Reshaping a minibinder against bacterial peptide deformylase

The surface this binder covers on bacterial peptide deformylase is a cleft lined by loops and a helix, together with a neighboring patch of aromatic and acidic side chains. The enzyme removes the formyl group from the first methionine of newly made proteins.

Target sequence: MAIQPIVQFPVPSLKSRAKPVSEFNDELRRLALDMIETMHAAPGVGLAAPQIGVPLRVVVIAGRVTLDEEQRAALAQEHGEAGEAAPSPPSPPSEEELAPSLVLINPEIVEAEGQQVDEEGCLSVREYATNVKRFARIRVKAQDLSGQPLDFVAEDFFARVIQHELDHLDGTLFIDRISPLKRTLYRKKLKKIMQAEEKP

Starting binder sequence: MSDAEFYEEEVGYVDWLAYLAMFFARYEGNEKRLEALKKRRAETLRELEEARDNQAEMRRIVKAFDKVASKLLAPYFN

Here is the predicted structure of the unmutated complex.
């Protein structure tokens, strides 16, 4: 497992539509584990594959890594050959205290109702957070890492996180959902941040 | 959905949200917040147990907890 660089707005790939996953293989499992490790190290509550430069419809939501015995064995065999060692990030709390990380493959909101307004930020949108309106309750269909169907209802904060991450799969950032005035002000701020990064 | 299934799902959600907030409290080194979250989780789970036959009440209990915990998670919504 390896921590991946986070793609930063305004890099154009963040505005592109991600492709569905068609093969449920060890590369997909490796991607999901890399995403979970990257999210935990940031730290953050969610991550979408386009945010690490992978244009696939894969989302992870915070929790501990949970793999069954068979999945763990498959990954152990592969990692024995990789051999690249980077220092691990600080460990999360014990597995008993953190719920399993959720992996959503090819996720789709099939029902949505109500509304909520609360603050969002994004690992790909530097130095900004603001209130965003989302649906209060959603029904999600997706697949797990084995390709088996998932069908569940999410509400409140969980629904907010899911909607945020699914937007990334369609090239939508939370700053696309705020007022034009707020968006314009952020773009000015970002220009100054980027100019400062370019100085010798 | 049966009351028992609903209860199990709401307990799972409360645990997920509480442990996530506690993870970040530990990350910040905020021991006072960590202890408060442990206490609030225990209180919320106790309220849910007492409301096992009332899905509307369970939902109200969880929503109150969600409001508190999600504010603590807002800096990590990134």
């Amino acid at each position: 497992m390896a921590i991946q660089p986070i793609v930063q707005f305004p890099v154009p790939s963040l505005k592109s539509r991600a492709k569905p996953v068609s093969e449920f293989n060890d590369e997909l499992r490796r991607l999901a584990l890399d995403m979970i490790e990257t999210m935990h190290a940031a730290p953050g509550v969610g991550l979408a594959a386009p945010q690490i430069g992978v244009p696939l419809r894969v989302v992870v939501i915070a929790g501990r890594v949970t793999l069954d015995e068979e999945q763990r064995a498959a990954l152990a065999q592969e990692h024995g050959e990789a051999g690249e060692a980077a220092p691990s990030p600080p460990s999360p709390p014990s597995e008993e205290e953190l719920a399993p990380s959720l992996v959503l493959i090819n996720p789709e909101i099939v029902e949505a109702e109500g509304q909520q307004v609360d603050e969002e930020g994004c690992l790909s949108v530097r130095e900004y957070a603001t209130n965003v309106k989302r649906f209060a309750r959603i029904r999600v269909k997706a697949q797990d890492l084995s390709g088996q169907p998932l069908d569940f209802v999410a509400e409140d904060f969980f629904a907010r996180v899911i909607q945020h991450e699914l937007d990334h799969l369609d090239g939508t950032l939370f700053i696309d959902r705020i007022s034009p005035l707020k968006r314009t002000l952020y773009r000015k701020k970002l220009k100054k941040i980027m100019q400062a990064e370019e100085k010798p | 959905m049966s009351d028992a299934e609903f209860y199990e799902e709401e307990v799972g959600y409360v645990d997920w949200l509480a442990y996530l907030a506690m993870f970040f409290a530990r990350y910040e080194g905020n021991e006072k917040r960590l202890e408060a979250l442990k206490k609030r989780r225990a209180e919320t789970l106790r309220e849910l147990e007492e409301a096992r036959d009332n899905q509307a009440e369970m939902r109200r209990i969880v929503k109150a907890f969600d409001k508190v915990a999600s504010k603590l998670l807002a800096p990590y919504f990134n």

The binder has 78 residues, forming three helices and a short C-terminal tail. Its first and third helices meet the target around F157, while the tail lies among target residues V45, L123 and H164. All structures and changes in binding described here come from computation, not experiment. Each variant makes one replacement in the working design, meaning the best design so far, and is compared with it.

With F77M, the binder is predicted to bind far more tightly. This tail position touches target V45, E120, F157, R160, V161 and H164 with either side chain, so the gain probably reflects fit: a slender, flexible methionine may settle into the pocket more easily than a rigid ring. Elsewhere, the backbone of binder N78 gains a hydrogen bond to target Q51, and binder Y19 loses target L98. F77M enters the working design.

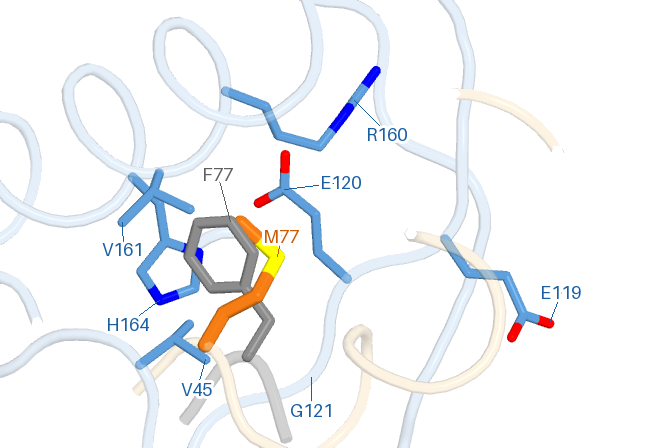
F77M is shown among target V45, E120, V161 and H164, with the old side chain gray, the new one orange and target residues blue. These views use one predicted model apiece and draw its polar contacts as dashes; some don't hold up in repeat predictions, and the text doesn't count them.

K38L, in the second helix, ranks about the same. The lysine has no stable partner, and leucine only grazes target L75, apparently burying too little surface to matter. Lysine stays.

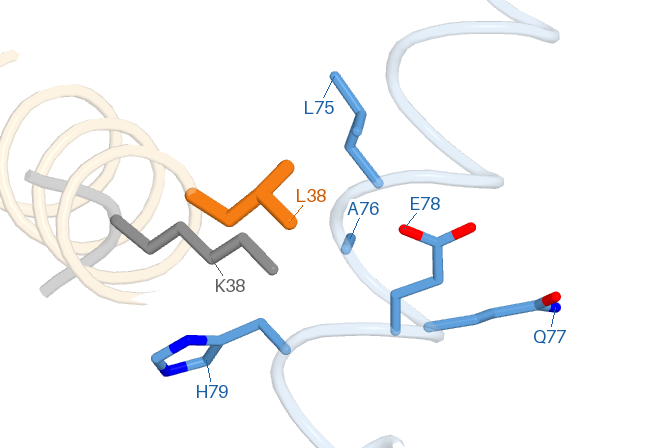
K38L lies near target L75, E78 and H79.

N78S leaves predicted binding essentially unchanged. The terminal asparagine hydrogen-bonds to the backbones of target G46 and L123, and serine keeps only the G46 bond. Meanwhile, new backbone hydrogen bonds link binder S78 to target E165 and binder M77 to target L123. Gains and losses may cancel, and the replacement is not kept.

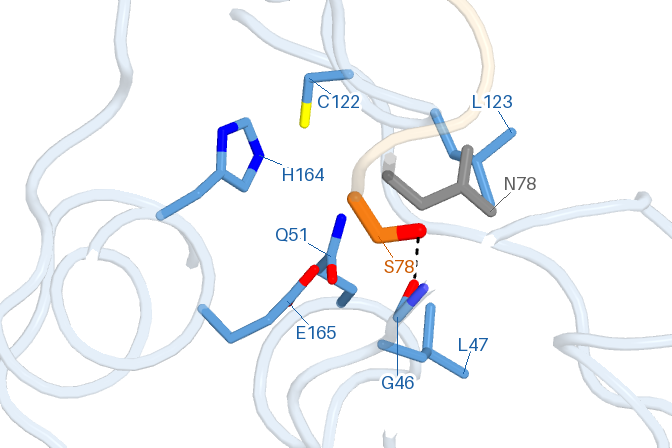
N78S is shown with target G46, L47, Q51, L123 and E165.

S70V, in the third helix, is computed to be unfavorable. Serine rests against target F157, and valine keeps that contact while also reaching target D118. A branched, nonpolar group may be a poor neighbor for that carboxylate, and valine is not a strong helix former. Serine is retained.

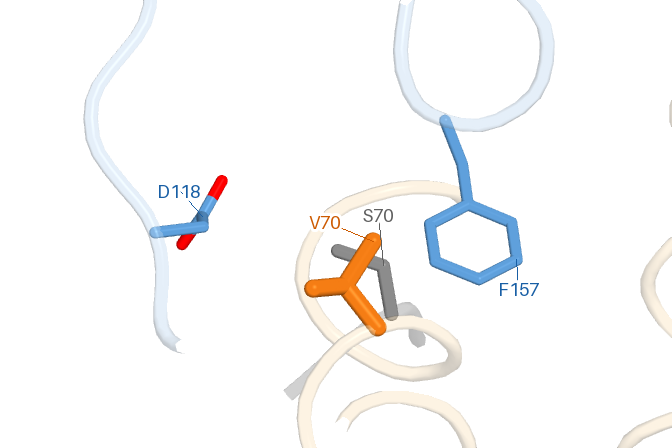
S70V sits beside target D118 and F157.

The modelled interface is neither better nor worse with M22E. This first-helix methionine has no lasting contact with the target, and glutamate merely brushes target H79, so the new charge seems to find no useful partner. The working design is unchanged.

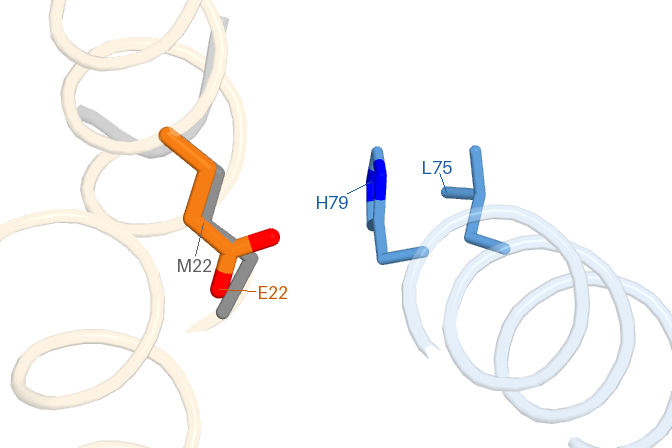
M22E is shown near target L75 and H79.

R41P ranks lower. The arginine has no persistent target contact and proline only skims target L75, so the contacts do not explain the loss. A likelier cause lies within the binder: proline lacks a backbone amide hydrogen and tends to disrupt helices, here the second. The variant is dropped.

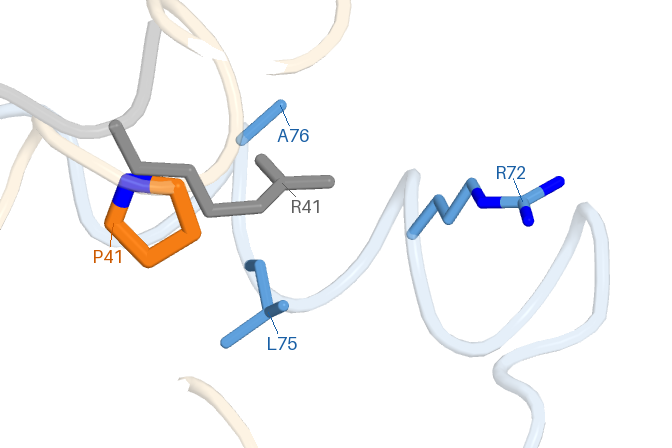
R41P appears with target R72, L75 and A76.

With N78G, the modelled interface improves. Glycine gives up asparagine's side-chain interactions, including contact with target L47 and L123. Its backbone keeps hydrogen bonds to target Q51, H164 and H168, and now bonds to E165 and the G46 backbone too. Binder M77 gains a backbone bond with target L123 but loses target F157, and binder F23 meets target P93.

Serine also brought the E165 and L123 backbone bonds, without benefit, so these alone are unlikely to be the explanation. More plausibly, having no side chain lets the terminus seat with less strain in a tight polar site. N78G joins F77M in the working design.

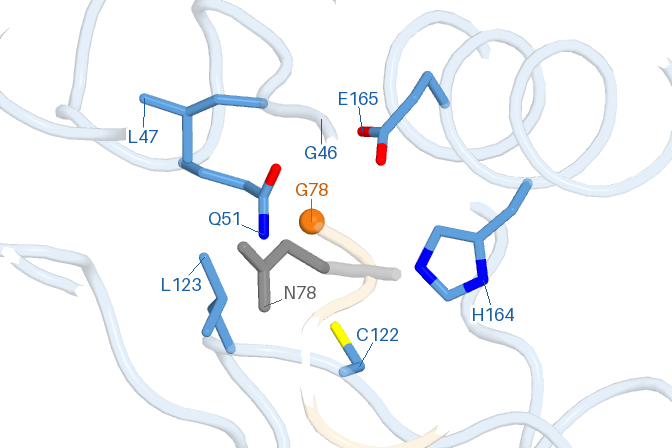
N78G is surrounded by target G46, Q51, L123, H164 and E165.

S2T is computed to be neutral. Neither residue engages the target from this N-terminal position. Binder M77 regains target F157, with no evident benefit, and serine stays.

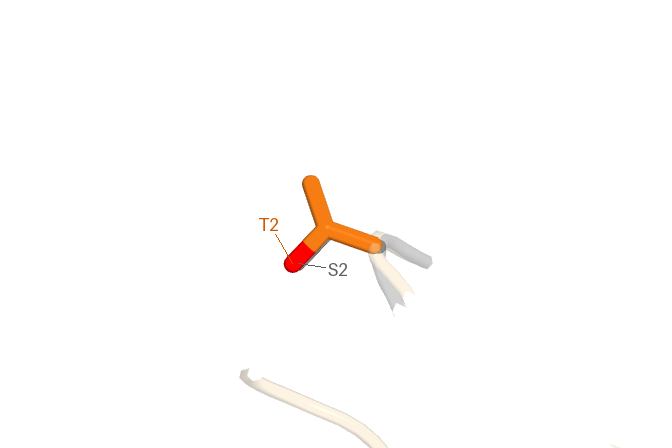
S2T is shown with no target residue close enough to draw.

P75S ranks level with the working design and is not adopted. Proline and serine both make only glancing contact with target G121, C122 and L123. Binder M77 trades target V45 and V161 for F157, and binder F23 loses target P93. The tail does not appear to depend on proline's rigidity.

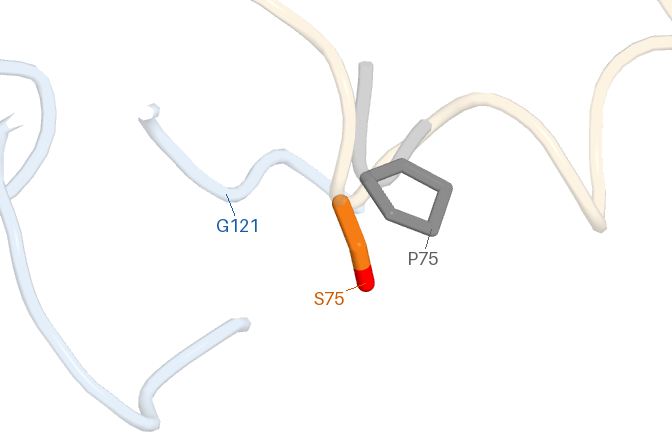
P75S lies next to target G121.

Reversing a first-helix charge with E8R makes no appreciable difference to predicted binding. Neither side chain has a steady target partner, which may be why either charge is tolerated. Binder F23 again loses target P93, and the replacement is set aside.

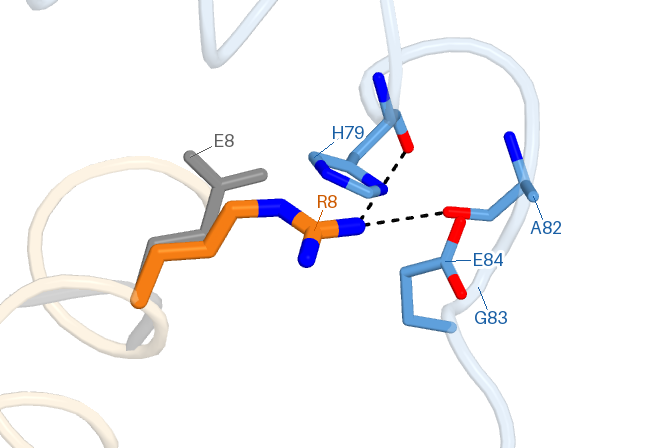
E8R is shown with target H79, A82, G83 and E84.

R41H ranks no higher or lower. In the current working design the arginine lightly brushes target L75, whereas histidine holds no contact; binder M77 also exchanges target V161 for F157. Arginine stays, but tolerance of histidine supports the idea that proline's penalty comes from its effect on the helix.

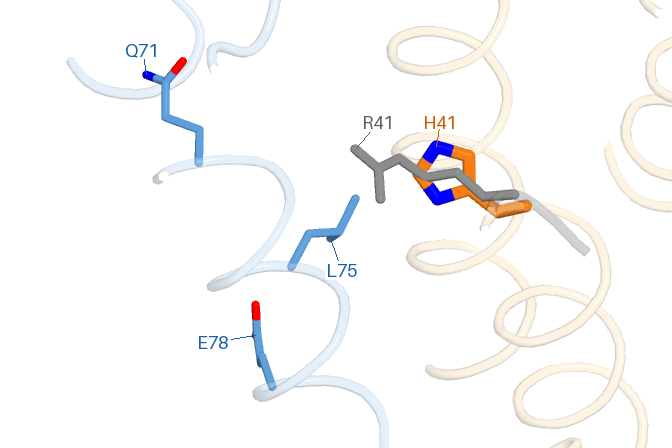
R41H sits near target Q71, L75 and E78.

The Y76Q variant is predicted to bind far more weakly. Tyrosine lies against target P43 and G44 while its backbone hydrogen-bonds to that of target V45. The glutamine variant cannot be placed reliably on the target, so its contacts are unknown. The broad aromatic ring probably helps anchor the tail against this loop in a way that a flexible polar side chain cannot. Tyrosine is kept.

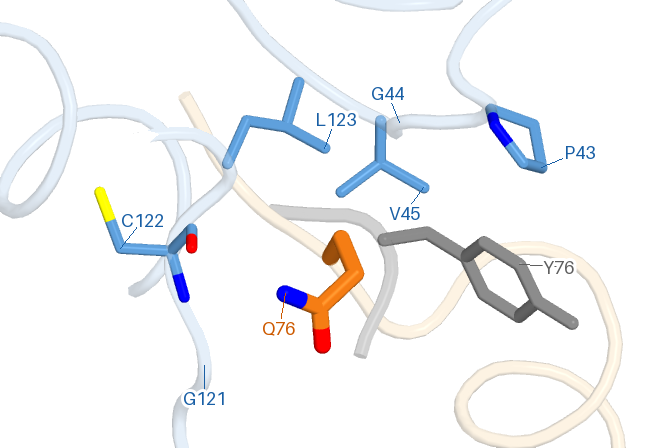
Y76Q is shown with target P43, G44, V45 and C122.

K38E has little effect on the ranking. Lysine now touches target E78, and glutamate loses that contact, as might be expected of like charges. Binder M77 shifts from target V45 and V161 to F157. Since leucine was also neutral here, position 38 seems to contribute little, and it is left as lysine.

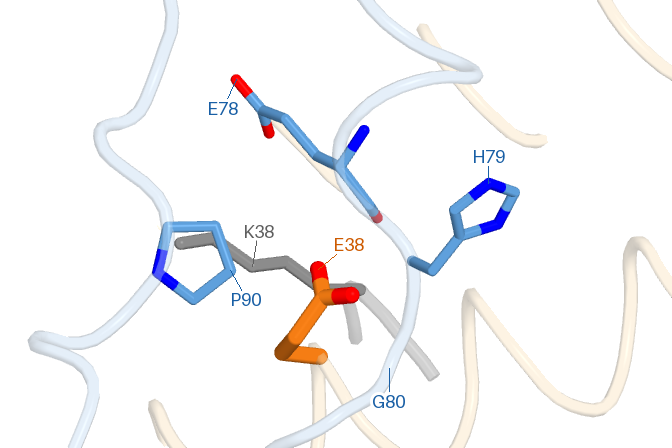
K38E appears near target E78, H79 and P90.

For L20I, predicted binding stays about where it was. This first-helix side chain moves from target V45 to A62, apparently swapping one hydrophobic contact for a comparable one. Binder F23 loses target P93 and binder M77 loses target V45, without clear cost. Leucine remains.

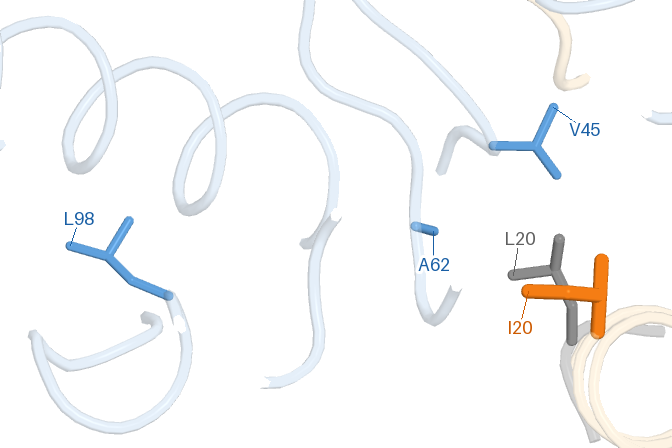
L20I lies among target V45, A62 and L98.

R26V, further along the same helix, is neither favorable nor unfavorable in the model. Arginine just reaches target P90, whereas valine rests against target P92. A nonpolar side chain suits a proline ring, but this contact yields no net gain and is not carried forward.

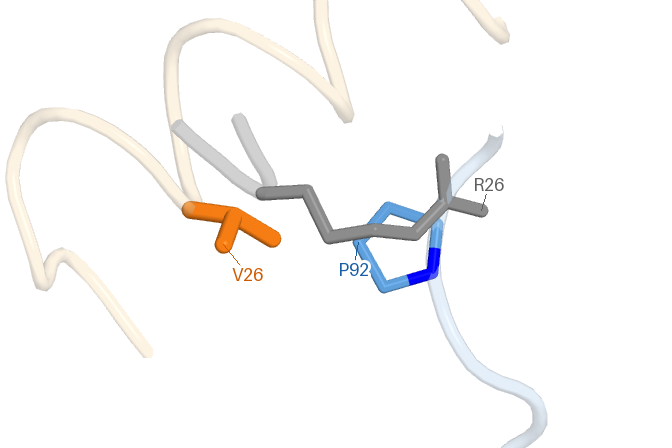
R26V is shown beside target P92.

F23I ranks much like the working design. Both side chains touch target P93, suggesting that this contact does not require an aromatic ring. Binder M77 again trades target V45 and V161 for F157. Phenylalanine stays.

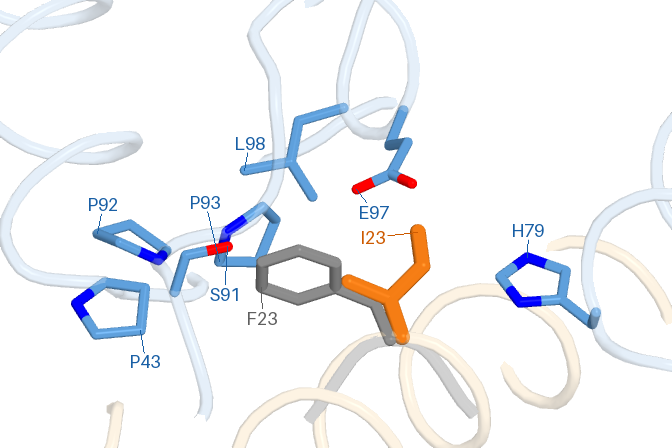
F23I is shown with target P43, P92, P93 and L98.

With L20Y, the modelled interface holds steady. Tyrosine keeps leucine's contact with target V45, adds A62 and hydrogen-bonds to the G63 backbone. Binder Y13 and S70 gain hydrogen bonds to the target F158 backbone and D118 respectively, binder Y19 meets target P93, and binder E10 is no longer close to the like charge of target E155. Against this, binder W16 loses target G63 and binder M77 loses target V45. The new hydrogen bonds may do little more than replace bonds to water, and leucine is retained.

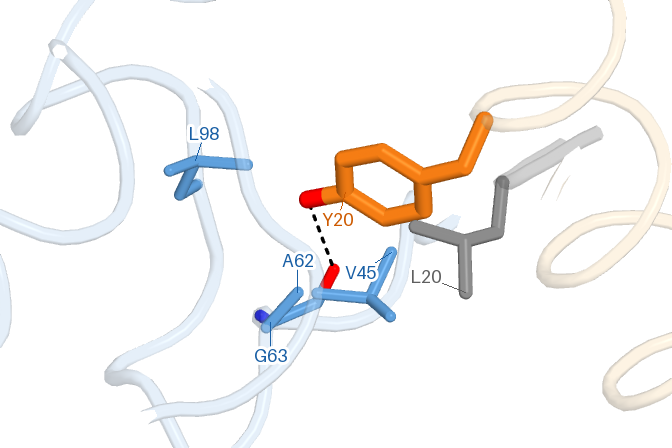
L20Y sits among target V45, A62, G63 and L98.

The best design overall carries F77M and N78G. It ranks far higher than the starting binder, and its interface is predicted with confidence.

Final binder sequence: MSDAEFYEEEVGYVDWLAYLAMFFARYEGNEKRLEALKKRRAETLRELEEARDNQAEMRRIVKAFDKVASKLLAPYMG

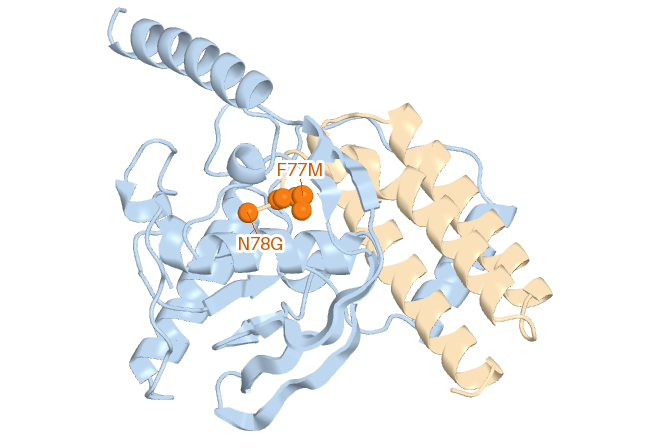
The final complex shows the target in pale blue and the binder in pale orange, with orange spheres marking the changes from F77M and N78G.

The predictions favor, above all, a tail that fits the target's cleft. At binder position 76 they prefer tyrosine, with its ring against target P43 and G44. At 77 they prefer flexible, hydrophobic methionine to phenylalanine, and at 78 they prefer glycine, whose backbone bonds to target G46, Q51, H164, E165 and H168.

The helices supply the surrounding interface. Binder Y13, W16, L17 and L73 cover the target's F157 and F158 patch, binder F24 and Y27 lie against target P43, and binder R59 forms salt bridges with target E155 and D156. These positions were not varied, so the case for their aromatic, aliphatic and basic side chains rests on modelled contacts alone. Binder positions 20 and 23 accept the other large, mostly nonpolar residues tried, and changes of charge at 8, 22, 26 and 38 make little difference. The predictions argue against glutamine in place of the ring at 76, valine at 70 beside target D118, and proline within the helix at 41.